Binder mutations against an asterid TIR domain-containing protein

The target is a TIR domain-containing protein from asterids, possibly a single domain of it: MSVIVFSEDYASSTACLFEVQTILEHCKKSDHFILPVFYDVDPGRVKEQARDLEKKDSSEKTKGRSAALKEVASMAGMVLQNQADG

The starting design is a 94-residue minibinder: NNVKLYFGPNIQKKKKKIKKQNKKGLKKVLKKIKKSNLSPKAKQVLKVIIDILAVLPIKDRKIAAKALLKQMGKRAGLSPKEVEKIAKYLEDFQ

In silico complex, binder last:
Amino acid sequence: MSVIVFSEDYASSTACLFEVQTILEHCKKSDHFILPVFYDVDPGRVKEQARDLEKKDSSEKTKGRSAALKEVASMAGMVLQNQADG
Amino acid sequence: NNVKLYFGPNIQKKKKKIKKQNKKGLKKVLKKIKKSNLSPKAKQVLKVIIDILAVLPIKDRKIAAKALLKQMGKRAGLSPKEVEKIAKYLEDFQ
């Protein structure tokens, strides 16, 4: 089981993007579970950041990282703190 | 069947600062986990939850601990008794 803590700056780190892509590839090759945890962000915000990456850089490398980020952000997970309305 | 934890850069920096400031308290909690009769999987789940809570503001830890334990306990296949034991350890961490 991999617990990935997303934050506002997660998608800004090339190392983190490579890491999430690697974890997702491992998950597809084995019975490996990913639990996304959204810290001060929500899944929609993470997916928006992934789309913005592709708009800024259309390289195949960036497309792969954006796709991985969207896929993990779509998994069942949990949102932590800053839910003032909730 | 390991439980692994991944953080972004700013959270990793925050964890280093909190670990430096709370080294004694974290060692005490980790010592209690080692001495517990929890299964190896339950110990891994508890340790990961503590690592996440350590980077959260204290006000948010109680809610986050409950949510993390529910999700991770379910996926790890922990018994209700093990989940209850972990919940008690997490109350002491706060």

All structures and binding effects described here are computed predictions, not measurements.

Trial 1 makes N2T+Y6W. Binder N2 forms a backbone hydrogen bond with target M1, while binder Y6 pairs its backbone with target V3 and V5 and rests against S2, I4, E19 and I23. Predicted affinity falls sharply, and the starting design remains the baseline. No reliable bound arrangement emerges. Tryptophan may be too large for the tyrosine's site, but the two mutations cannot be separated.

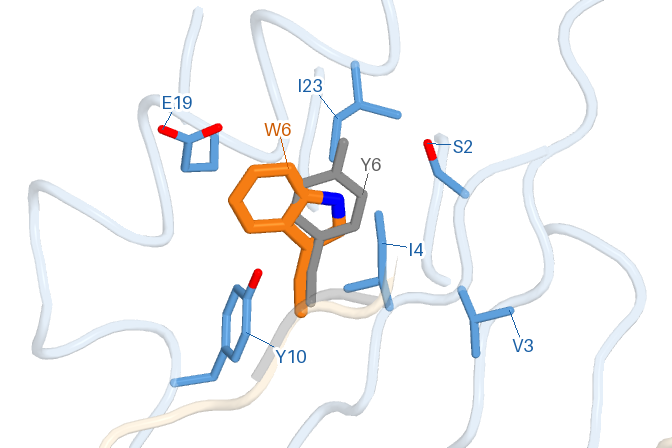
Y6W with target S2, I4, E19 and I23, showing the old side chain in gray, the new one in orange and target residues in blue. Here and below, any dashes link polar atoms that lie close in one sampled model; the text goes by what most predictions agree on, which may be fewer bonds.

Trial 2 makes Q71K in the binder's fourth helix, where glutamine touches target L35. The mutation is predicted to boost binding and joins the baseline. Lysine keeps that contact and adds a hydrogen bond to the backbone of target G77. Its long chain probably lets it lie against the leucine while its amine reaches the loop.

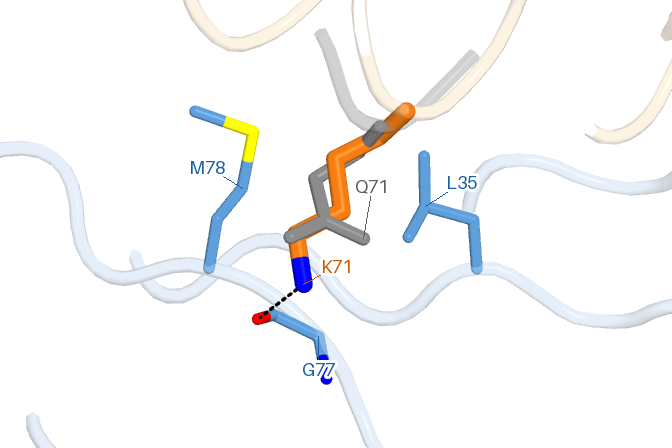
Q71K with target L35, G77 and M78.

Trial 3, Y6R+A67L, replaces the tyrosine beside target S2, I4, E19 and I23, and an alanine touching target M78. This design is predicted to bind far more weakly and is dropped. Its placement on the target is uncertain. Both Y6 replacements fare badly, suggesting that the tyrosine matters, although neither is tested alone.

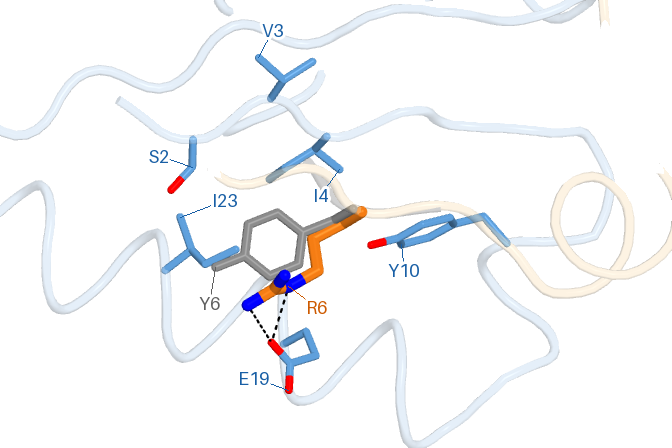
Y6R with target S2, I4, E19 and I23.

Trial 4 makes D60K in the fourth helix, where aspartate only grazes target Q81, N82 and Q83. Predicted affinity rises, and the mutation is kept. Lysine lies against Q81 and N82 and hydrogen-bonds to the Q81 backbone. Greater reach and removal of a negative charge may both suit this target loop.

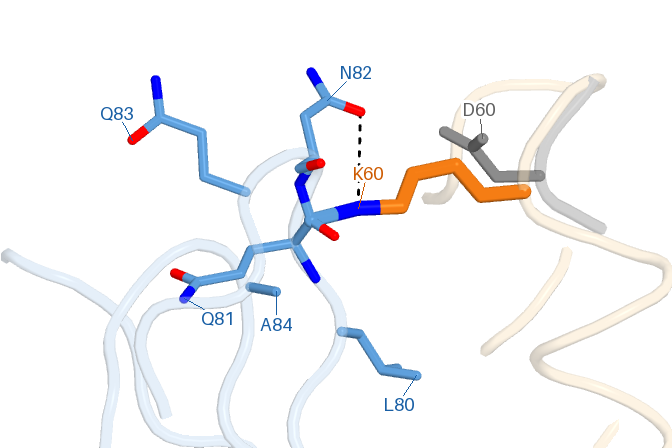
D60K with target Q81, N82 and Q83.

Trial 5 is P9V+R75K. Binder P9, in the first helix, touches target D9 and S13, and binder R75 rests on target F33. The pair is predicted to diminish binding and is discarded. Lysine still meets F33, but valine only brushes target S13 and C16, and binder N10 loses its hold on target D9. Proline's rigid ring may help position its neighbor.

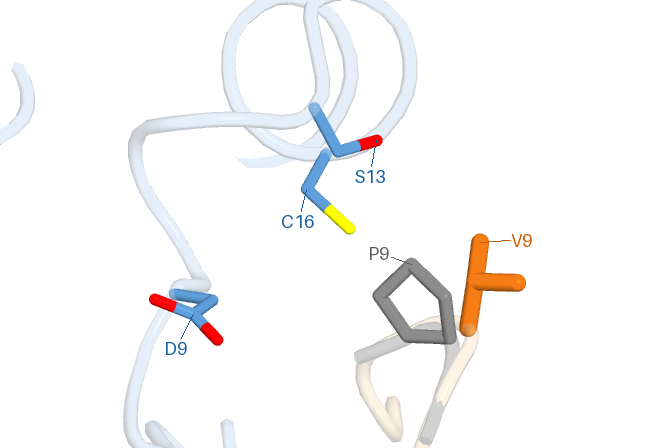
P9V with target D9, S13 and C16.

Trial 6, K60L+A64P, changes the lysine bonded to target Q81 and an alanine that scarcely reaches target M78 and L80. Predicted affinity is about the same, so the baseline stands. Leucine contacts target N82, Q83 and A84, proline meets L80, and binder I11 reaches target V5. This packing may offset the loss of the Q81 bond and of a hydrogen bond from binder N10 to target D9.

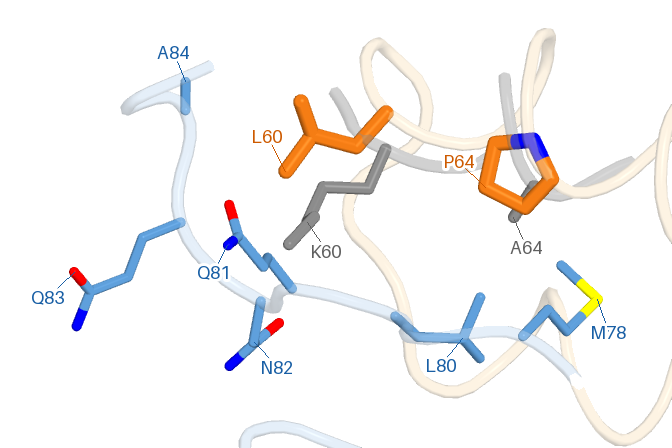
K60L+A64P with target M78 and L80 through A84.

Trial 7 is L56Y+K60R. Binder L56 sits in a loop against target Y39 and L80, and binder K60 engages target Q81 and N82. Predicted affinity falls, and neither mutation is kept. Tyrosine retains the leucine's contacts, arginine shifts its packing to target Q83, and both hydrogen-bond to the Q81 backbone. Changes elsewhere match those of trial 6, so the contacts do not readily explain the decline.

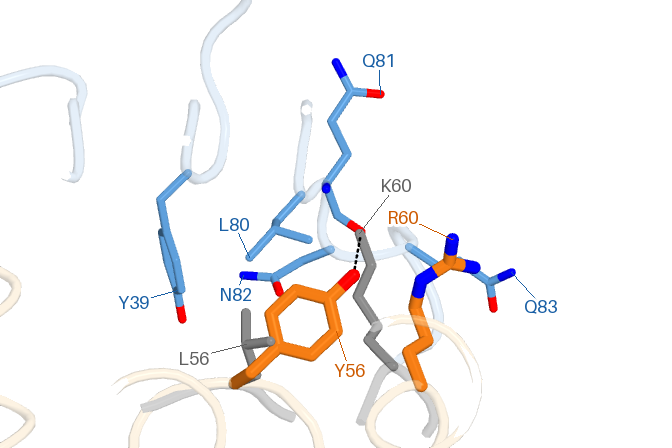
L56Y+K60R with target Y39, L80, Q81 and Q83.

Trial 8, L68Y+R75K, alters fourth-helix residues that touch target M78 and F33, respectively. The pair is predicted to diminish binding greatly and is rejected. No dependable complex is modelled. Since the earlier design containing R75K still docks, suspicion falls on tyrosine, which may be too bulky or polar beside M78.

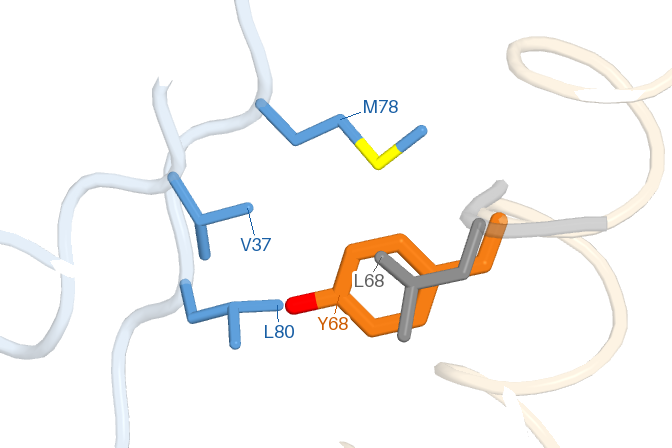
L68Y with target V37, M78 and L80.

Trial 9 makes L5V+N10S. The leucine, on the binder's strand, touches target V3, and the asparagine hydrogen-bonds to target D9. The result is predicted to bind more tightly and becomes the baseline. Valine keeps the V3 contact and serine keeps the D9 bonds. Binder I11 and I52 now reach target V5, and binder K14 bonds to target N82, although binder Y6 leaves target I4. Smaller side chains may let the surfaces settle closer, but neither mutation can be credited alone.

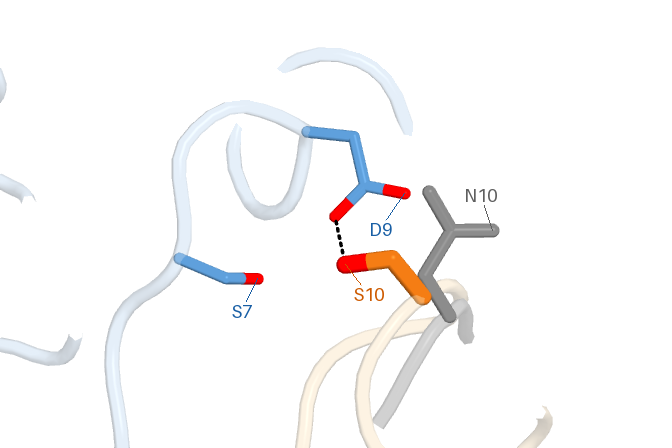
N10S with target S7 and D9.

Trial 10 is I11L+V55L. Binder I11 touches target V5, S7 and Y39, while V55, in the binder's third helix, meets Y39 through packing and a backbone hydrogen bond. Predicted affinity rises, and both mutations are carried forward. The leucines preserve these contacts except the one with V5, and binder P9 loses contact with target D9. With no new partners to explain the gain, a better fit around Y39 is only a possibility.

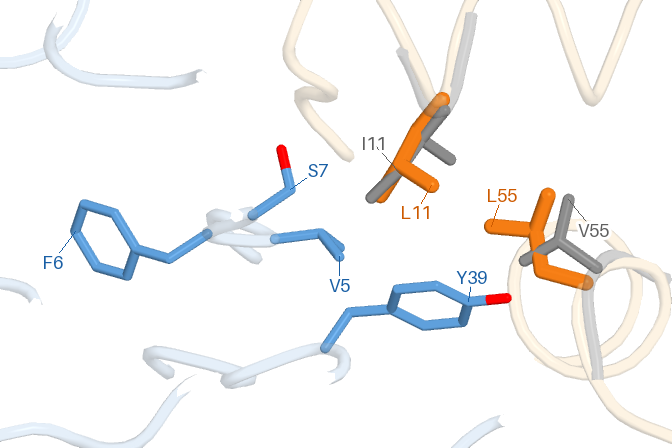
I11L+V55L with target V5, S7 and Y39.

Trial 11 makes V5W at the binder strand position facing target V3. Predicted affinity falls steeply, so valine stays. Tryptophan touches target V3 and V5, and binder G8 gains a backbone bond to the latter. However, binder V48, I52 and L56 lose their respective contacts with target V3, V5 and Y39. The large ring probably wedges the binder's third helix away from the target.

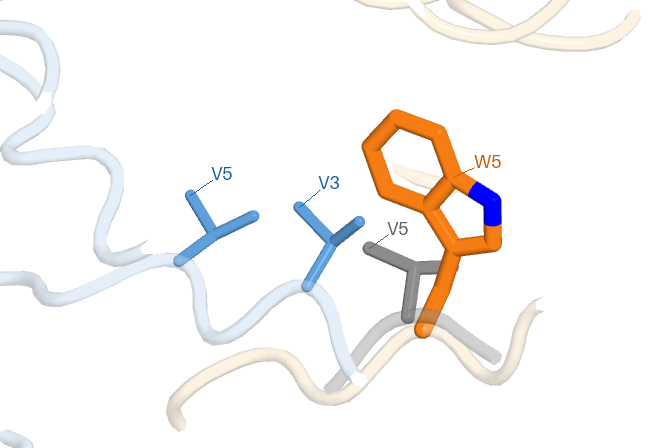
Binder V5W with target V3 and V5.

Trial 12, R75M, replaces the arginine lying against target F33. Predicted binding is essentially unchanged, and the baseline is retained. Methionine touches target M1, F33 and L35, while binder M72 loses L35. The positive charge appears dispensable, and the packing may simply be redistributed.

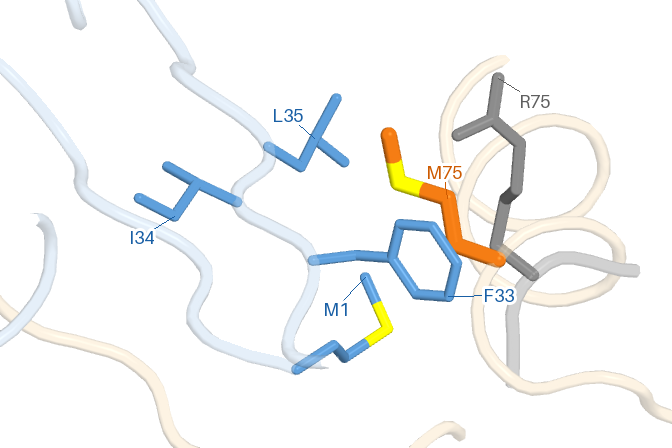
R75M with target M1, F33 and L35.

Trial 13, K66M+R75M, repeats that substitution beside target F33 and also changes a lysine with no persistent target contact. Predicted affinity holds about level, and neither mutation is adopted. The contacts shift as in trial 12, and binder M66 finds no lasting partner, suggesting that K66M contributes little.

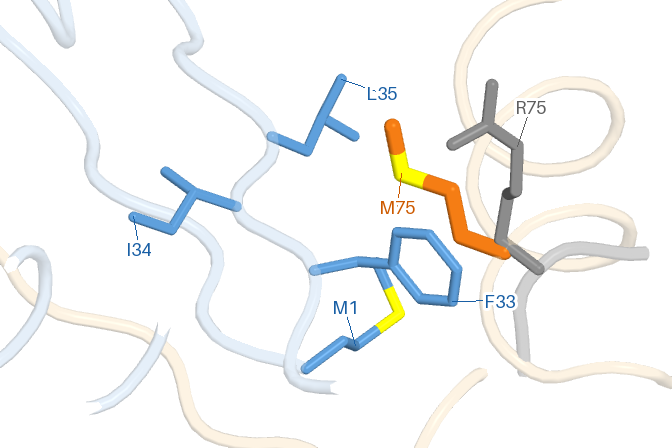
R75M with target M1, F33, I34 and L35.

Trial 14 makes M72R, at a fourth-helix methionine nestled against target M1, V3 and L35. The mutant is predicted to bind much more weakly and is set aside. Arginine only skims target M1 and F33. Contacts rearrange elsewhere too, with binder L11 leaving target S7 and binder K14 losing its bond to target Y39. The cost of burying a charge in this hydrophobic patch likely shifts the binder.

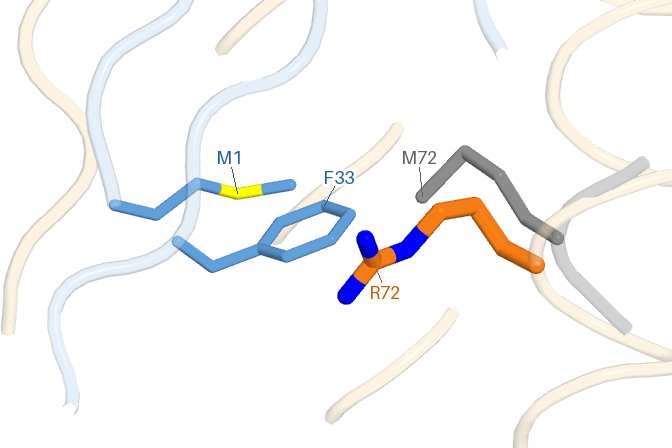
M72R with target M1 and F33, with the old binder superimposed on the new pose.

Trial 15 is V3R+L55I. Binder V3 touches target M1, and binder L55 packs against and hydrogen-bonds to target Y39. Predicted affinity falls, leaving the baseline in place. Arginine forms a salt bridge with target E19, but binder N2 and K4 lose their backbone bonds to M1. Isoleucine still touches Y39, without the hydrogen bond. The new ion pair apparently does not repay these losses.

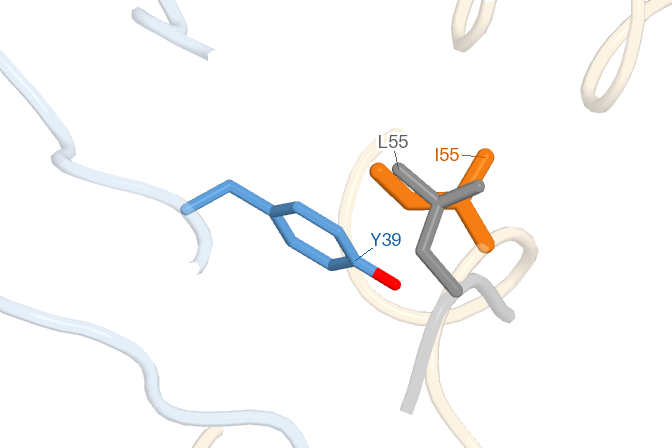
L55I with target Y39.

Trial 16 makes K4I+P9Y. Binder K4 pairs its backbone with target M1 and V3, and binder P9 rests on target S13. The combination is predicted to diminish binding and is not kept. Isoleucine preserves the pairing, whereas tyrosine loses S13 and makes only glancing contact with target D9 and C16. As in trial 5, losing proline is a plausible cause, though it is never isolated.

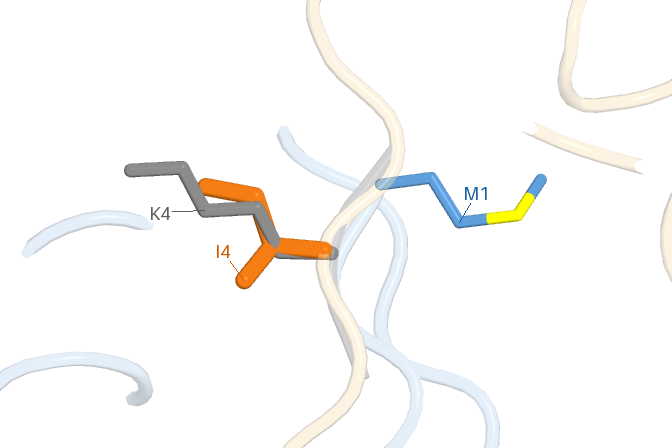
K4I with target M1.

The best design is the baseline from trial 10, carrying L5V+N10S+I11L+V55L+D60K+Q71K. Its interface is confidently modelled, and it is predicted to bind far more tightly than the starting design.

Its sequence is: NNVKVYFGPSLQKKKKKIKKQNKKGLKKVLKKIKKSNLSPKAKQVLKVIIDILALLPIKKRKIAAKALLKKMGKRAGLSPKEVEKIAKYLEDFQ

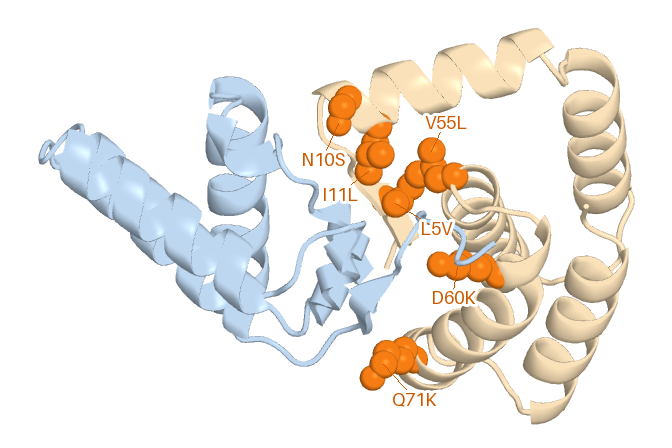
The whole final complex, with the target in pale blue, the binder in pale orange and side chains that differ from the start as orange spheres.

The predictions favor a binder whose residues 2, 4 and 6 pair their backbones with target M1, V3 and V5, with tyrosine at position 6 lying against target E19 and I23. Moderately sized hydrophobic side chains support this pairing: binder V3, V5, V48, I52 and M72 cover the same target strand, and binder L68 meets target M78. Binder P9 and S10 suit target S13 and D9, while leucines at binder positions 11, 55 and 56 surround target Y39.

Lysines at binder positions 60 and 71 are favored beside the target loops at Q81 and G77, although leucine at 60 does about as well when paired with A64P. Binder positions 66 and 75 tolerate methionine. The clearest things to avoid are a bulky ring at binder position 5 and a positive charge at 72. Paired mutations also argue, less directly, against replacing binder Y6, P9 or L68. Across these predictions, a new contact is worth little if it disrupts the strand pairing or the hydrophobic packing around it.